Mutating a minibinder against a Bradyrhizobium ester cyclase

The target is an ester cyclase from an unclassified Bradyrhizobium, or possibly one domain of it: MSEDNKSVVGRWFKEFWGNPWNPRIINELATADIVVHYPMHEPKRGRTAVLSFMTEFREAFPDLNFWGVGDLIAEGDYVVGRWEGGGTHTGPAFSDFRLGSIPAASGRKMKFAGTTVLRLQQGRIAEELGQEDALSAMLQLGLIRLPEAIEAQGRPGGPLPSGWNNMPGSPEAGR

The starting binder is a 66-residue miniprotein: MPELFLSPALKILIFVDDDGDVQVFPFNSSNREKIKKLIDELIENGDITSEEAEAFIASLERRYSR

This is the structural model for those sequences.
């Protein structure tokens, strides 16, 4: 039972999330009402929504690839897997991220990791609930930025915004 | 309603019927006649109606025209 479930999940990671993509595998390995949820995206419910999501994702990132890291862990109907992966945004604008969209062919790369819990039902994946390193992915894609650096006197490169130290009534400390 | 997905980057056409069953066909994005042939095959197999196929072709042309 748990070894069979690990085999199903291993094939799903390799063929649905790997490269080359095998979309046909969803017929064999997923329930019709499958739920896929990774927090960078809204939940996807049913095979149609999952396929639409993966098609759009792989059109935006044609080299998209994810692979398993370490052994799968299984208990009852649940399998847990760790993974790494990413891709390069060379395709159309992509707007399925909750934090926003990226313009067509940005050239940005993402590489990140995650852990996913899958629940199987009679040998098919019914739920795929992941927790990915969204911070890394979103920083790499430019959808979030680190806070501006605290002022450093004589720093190389472009100037910092100068407004705070030049405000009326501002202390000249650290001039 | 049945759904068609075209991926020029992956060179495939994906058809999902009302029951959620998935079919995948090779597709060359520069060859509209290949797309029509695949869609005609779906009509002949009874997977979609001619009216549905016209709607799908129009949707594909809006989405992937060039």
């Amino acid at each position: 039972m748990s070894e069979d479930n690990k085999s199903v999940v291993g094939r799903w990671f390799k063929e649905f999330w790997g490269n080359p993509w095998n979309p046909r595998i969803i017929n064999e390995l997923a329930t019709a009402d499958i739920v896929v949820h990774y927090p960078m995206h809204e939940p996807k419910r049913g095979r149609t929504a999952v396929l639409s999501f993966m098609t759009e994702f792989r059109e935006a990132f044609p080299d998209l690839n994810f692979w398993g890291v370490g052994d799968l862990i299984a208990e009852g109907d649940y399998v847990v897997g760790r993974w790494e992966g990413g891709g390069t945004h060379t395709g159309p604008a992509f707007s399925d991220f909750r934090l926003g969209s990226i313009p067509a062919a940005s050239g940005r790369k993402m590489k990140f990791a995650g852990t996913t819990v899958l629940r199987l039902q009679q040998g098919r994946i019914a739920e795929e609930l992941g927790q990915e390193d969204a911070l890394s992915a979103m920083l790499q894609l430019g959808l979030i930025r680190l806070p501006e650096a605290i002022e450093a006197q004589g720093r190389p490169g472009g100037p910092l915004p100068s407004g705070w130290n030049n405000m009326p009534g501002s202390p000249e400390a650290g001039r | 309603m049945p759904e068609l997905f075209l991926s020029p980057a992956l060179k495939i056409l994906i058809f999902v019927d009302d029951d959620g069953d998935v079919q995948v066909f090779p597709f060359n994005s520069s060859n509209r006649e290949k797309i029509k042939k695949l869609i005609d095959e779906l009509i002949e197999n009874g997977d979609i109606t001619s009216e549905e196929a016209e709607a799908f072709i129009a949707s594909l042309e809006r989405r992937y025209s060039r």

The site is mostly helical. The target offers nonpolar surface at Trp21, Pro23, Ile26 and Leu51, polar groups at Asn27, Thr48, Ser52 and Thr55, and charges at Arg24, Arg47, Arg58 and Glu59. The binder meets it with three strands and a loop. Every structure and binding effect described here is predicted by computation, not measured. Each variant is compared with the parent sequence, the best design up to that point.

Does mutating Ser7 to Asp and Val16 to Leu make this a weaker binder?

Result: Yes, it is predicted to be weaker. In the parent sequence, Ser7 on the first strand rests against the target's Glu59, and Val16 on the second grazes the target's Thr48 and Leu51. The variant cannot be placed reliably on the target. Aspartate may repel Glu59, or leucine may crowd its neighbours, but the two effects cannot be separated.

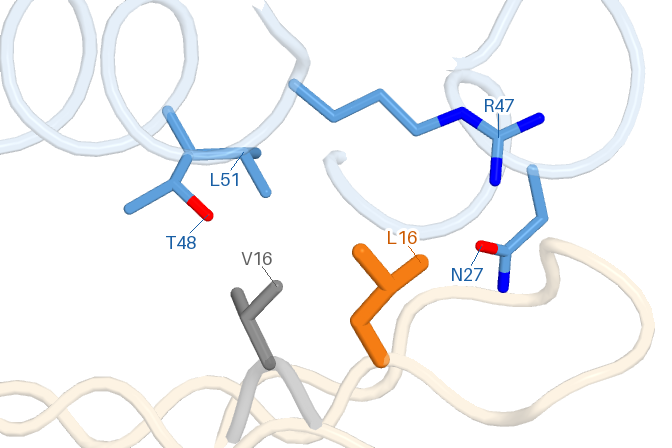
Val16 to Leu, laid onto the parent's pose near the target's Thr48 and Leu51, with the old side chain gray, the new one orange and target residues blue. Only one of the repeated predictions is pictured each time, with dashes for its possible hydrogen bonds; a bond that most other predictions lack is treated as absent in the text.

What do Ser7 to Lys and Ile12 to Lys do to the strength of the complex?

Result: They weaken it in the prediction, and the pose becomes uncertain. Lysine at position 7 might seem a good partner for the target's Glu59, but the second-strand mutation puts a charge where Ile12 lay against the target's Trp21. Losing that nonpolar contact is a plausible cause, though either lysine could be responsible.

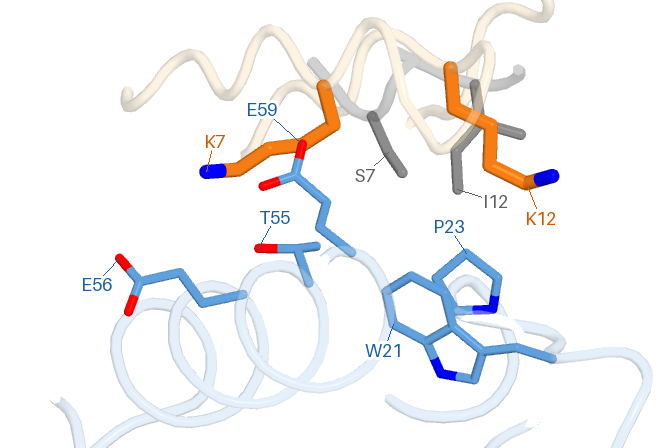
Ser7 to Lys and Ile12 to Lys, with the target's Trp21, Thr55 and Glu59.

What's Pro26 to Asp likely to do to binding?

Result: Likely enhance it. The binder's Pro26, on the third strand, has no lasting contact with the target, whereas aspartate forms a salt bridge with the target's Arg24. Pairing these opposite charges probably explains the gain. Asp26 joins the parent sequence.

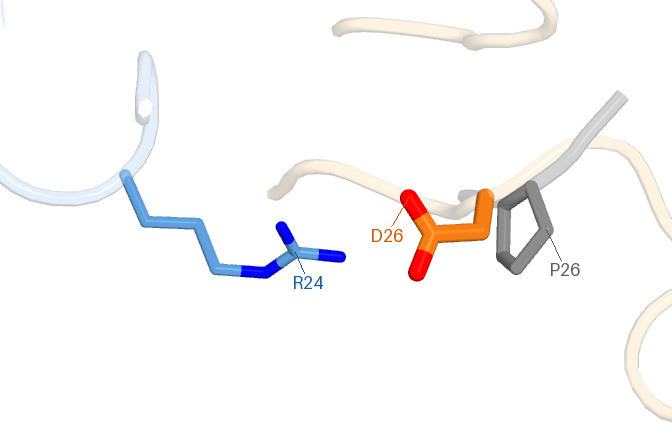
Pro26 to Asp, with the target's Arg24.

How do Phe5 to Glu and Asp26 to Asn look for binding?

Result: Poor; predicted binding deteriorates, and no dependable pose emerges. Glutamate puts a charge on the first strand where a ring covered the target's Thr48 and Ser52, while asparagine removes the charge that paired with the target's Arg24. Either change could be costly.

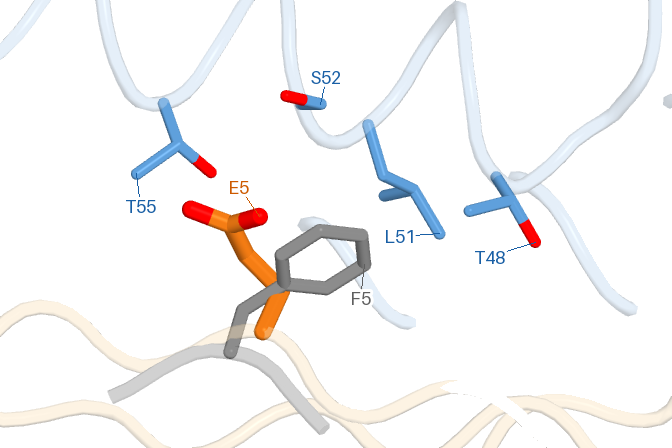
Phe5 to Glu, with the target's Thr48, Leu51, Ser52 and Thr55.

Does Ala9 to Lys make this a weaker binder?

Result: No, predicted binding is essentially unchanged. Ala9, in a loop, has no persistent target contact in this parent sequence. Lysine reaches the target's Glu59 and Pro92 but forms no salt bridge, and a flexible side chain resting there may add little. Ala9 stays.

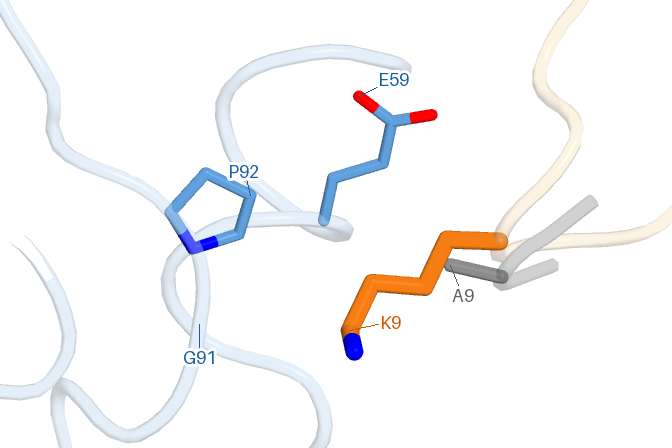
Ala9 to Lys, with the target's Glu59 and Pro92.

What does Gly20 to Gln do to the strength of the complex?

Result: It strengthens the modelled complex. On the third strand, glycine offers only a backbone hydrogen bond to the target's Arg47. Glutamine keeps that bond and lies against the target's Ala32 and Arg47. It also hydrogen bonds to the backbone of Arg47 and Thr48 and to the Thr48 side chain. Its amide can both donate and accept hydrogen bonds, which seems to suit this polar spot. Gln20 is carried forward.

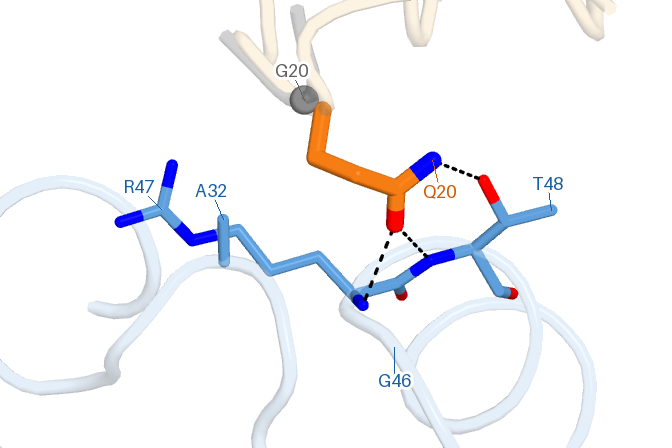
Gly20 to Gln, with the target's Ala32, Arg47 and Thr48.

What's Asp21 to Asn likely to do to binding?

Result: Likely nothing. The binder's Asp21, on the third strand, formed a salt bridge with the target's Arg47 in the starting design. In this parent sequence it only brushes Arg47 and the target's Asn27, as does asparagine, so its charge appears dispensable. Asp21 stays.

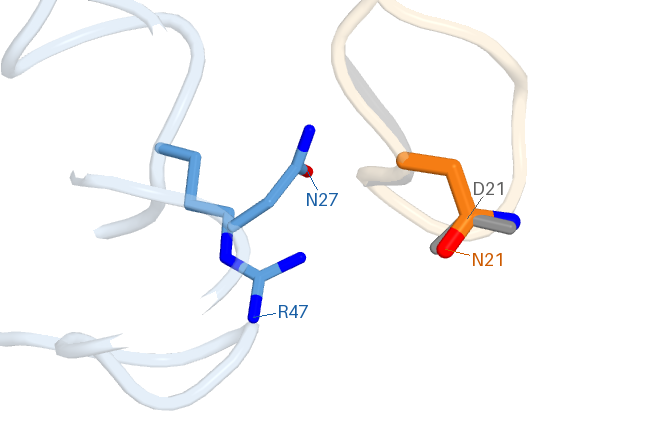
Asp21 to Asn, with the target's Asn27 and Arg47.

How do Glu3 to Lys, Phe5 to Ile and Phe27 to Leu look for binding?

Result: Promising: predicted binding improves. On the first strand, Lys3 rests on the target's Thr48 just as glutamate did. Ile5 trades the ring's contact with Thr48 for the target's Leu51 and Thr55, while keeping Ser52. The binder's loop position 27 stays clear of the target, and Ser7 loses its contact with the target's Glu59. Branched isoleucine suits a strand and may fit this helix face better, but no variant tests it alone. All three mutations are kept.

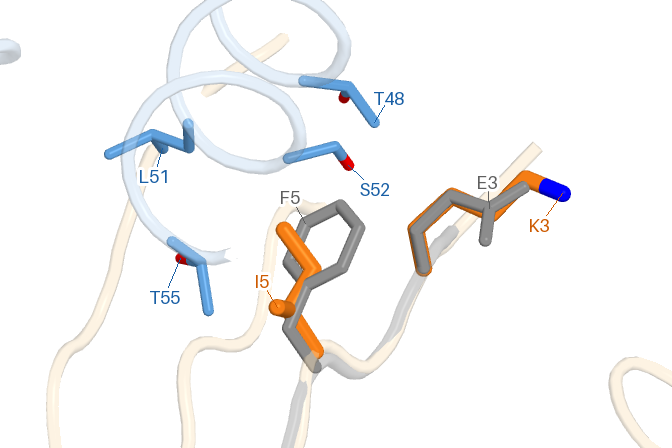
Phe5 to Ile and Glu3 to Lys, with the target's Thr48, Leu51, Ser52 and Thr55.

Does mutating Asn28 to Thr and Arg63 to Phe make this a weaker binder?

Result: No, a stronger one, according to the prediction. Neither position 28, in a loop, nor position 63, in the binder's second helix, holds a contact with the target before or after, so the contacts do not explain the gain. Both mutations enter the parent sequence.

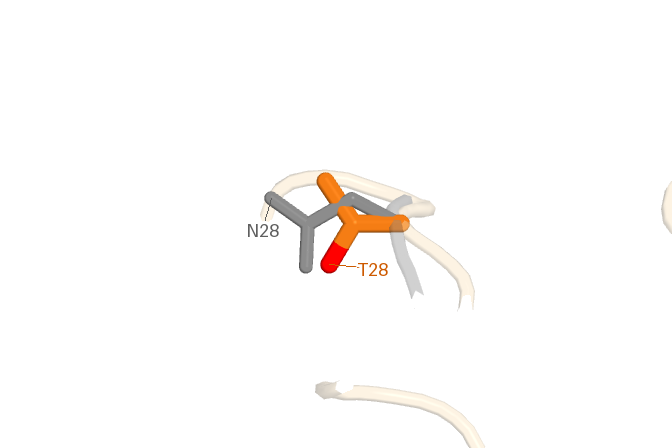
Asn28 to Thr, with no target residue close enough to draw.

What does Gln23 to Glu do to the strength of the complex?

Result: Nothing notable is predicted. The binder's position 23 lies on the third strand between two interface residues, but neither glutamine nor glutamate engages the target consistently. The added charge apparently finds no partner, and Gln23 stays.

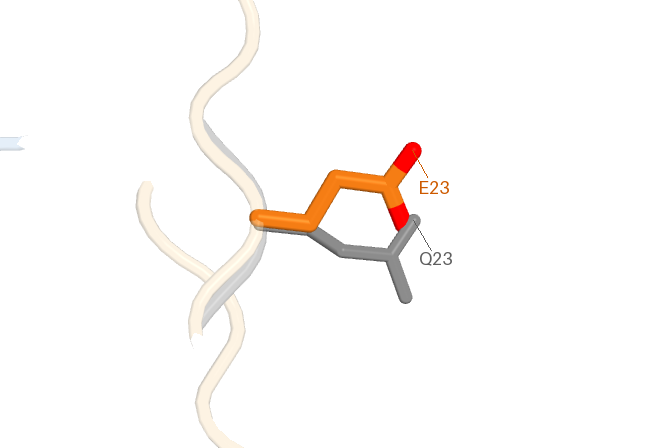
Gln23 to Glu, with no target residue close enough to draw.

What are Ile14 to Trp and Val24 to Trp likely to do to binding?

Result: Likely diminish it greatly. On the second strand, Trp14 keeps isoleucine's contact with the target's Leu51, reaches Ser52 and hydrogen bonds to Thr55, but the binder's Ile5 loses its hold on those same residues. On the third strand, Trp24 still touches the target's Pro23 and Arg24, but valine's backbone hydrogen bond to Arg24 is gone. The large rings seem to wedge the sheet away from its fit, though their separate shares are unknown.

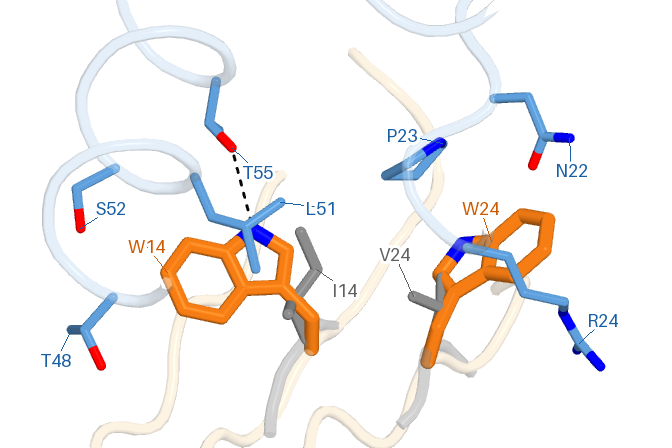
Ile14 to Trp and Val24 to Trp, with the target's Pro23, Arg24, Leu51, Ser52 and Thr55.

How do Ala9 to Lys and Lys36 to Glu look for binding?

Result: Unremarkable, with predicted binding about the same. Lys9 leans on the target's Glu59, which alanine only skims. Position 36, in the binder's first helix, makes no lasting target contact with either charge. Neither mutation is kept.

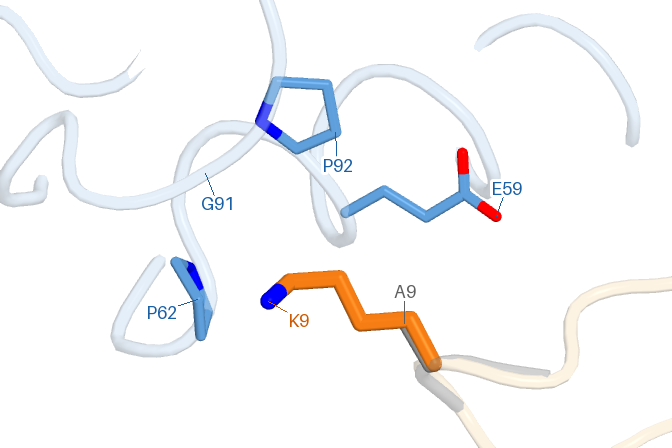
Ala9 to Lys, with the target's Glu59, Pro62 and Pro92.

Does mutating Pro2 to Ala, Lys36 to Glu and Ile57 to Leu make this a weaker binder?

Result: No, computed binding hardly moves. These positions, in the binder's opening loop, first helix and second helix respectively, are off the interface before and after. The parent sequence stands.

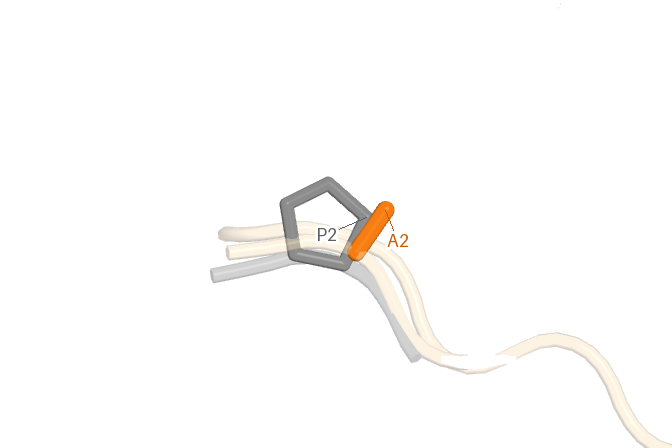
Pro2 to Ala, with no target residue close enough to draw.

What does Ala9 to Lys, alone in the current parent sequence, do to the strength of the complex?

Result: Nothing notable in the model. Lysine extends alanine's faint touch on the target's Glu59 into fuller contact with Glu59 and Pro92, again without a salt bridge. More contact need not mean a better design, and Ala9 stays.

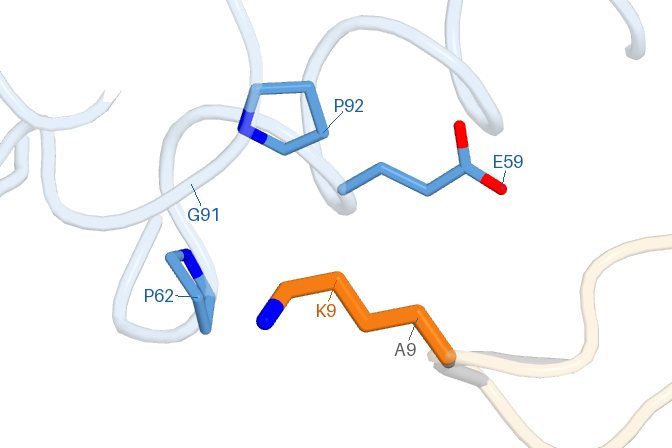
Ala9 to Lys, with the target's Glu59, Gly91 and Pro92.

What's Ile12 to Leu likely to do to binding?

Result: Likely nothing. Leucine sits against the target's Trp21 as isoleucine does, suggesting that either nonpolar shape serves. Ile12 stays.

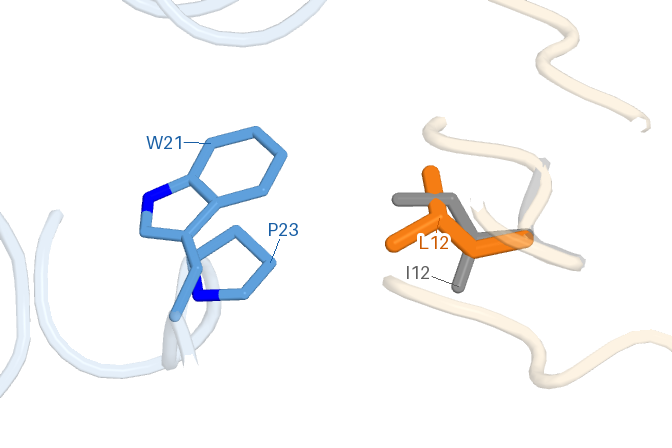
Ile12 to Leu, with the target's Trp21 and Pro23.

The best design overall carries Glu3 to Lys, Phe5 to Ile, Gly20 to Gln, Pro26 to Asp, Phe27 to Leu, Asn28 to Thr and Arg63 to Phe. It is predicted to bind far better than the starting design, with a confidently modelled interface: MPKLILSPALKILIFVDDDQDVQVFDLTSSNREKIKKLIDELIENGDITSEEAEAFIASLERFYSR

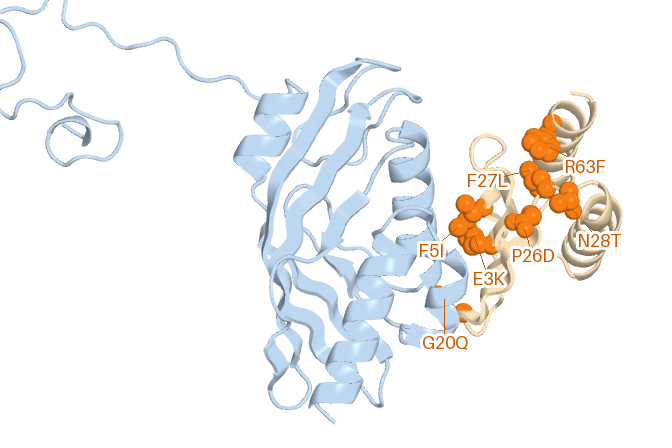
The final complex, with the target pale blue, the binder pale orange and side chains that differ from the start as orange spheres.

What does this target want from a binder? The predictions favor medium-sized nonpolar side chains across the sheet and loop. The binder's Ile5, Ile14 and Val22 meet the target's Leu51, while its Leu10 and an isoleucine or leucine at position 12 cover the target's Trp21. The binder's Val22 and Val24 also make backbone hydrogen bonds to the target's Asn27 and Arg24, respectively.

Around that core, the predictions favor well-matched polar groups: glutamine at binder position 20 for the target's Arg47 and Thr48, and aspartate at position 26 for the target's Arg24. In the final model, the binder's Ser7 hydrogen bonds to the target's Glu59, and its Lys3 and Val16 rest on the target's Thr48.

The predictions disfavor paired tryptophans at binder positions 14 and 24 most strongly. They also caution against charges at positions 5, 7 and 12, although each was tried only alongside another mutation. Lysine at position 9 and the charge changes at positions 21, 23 and 36 bring no predicted benefit.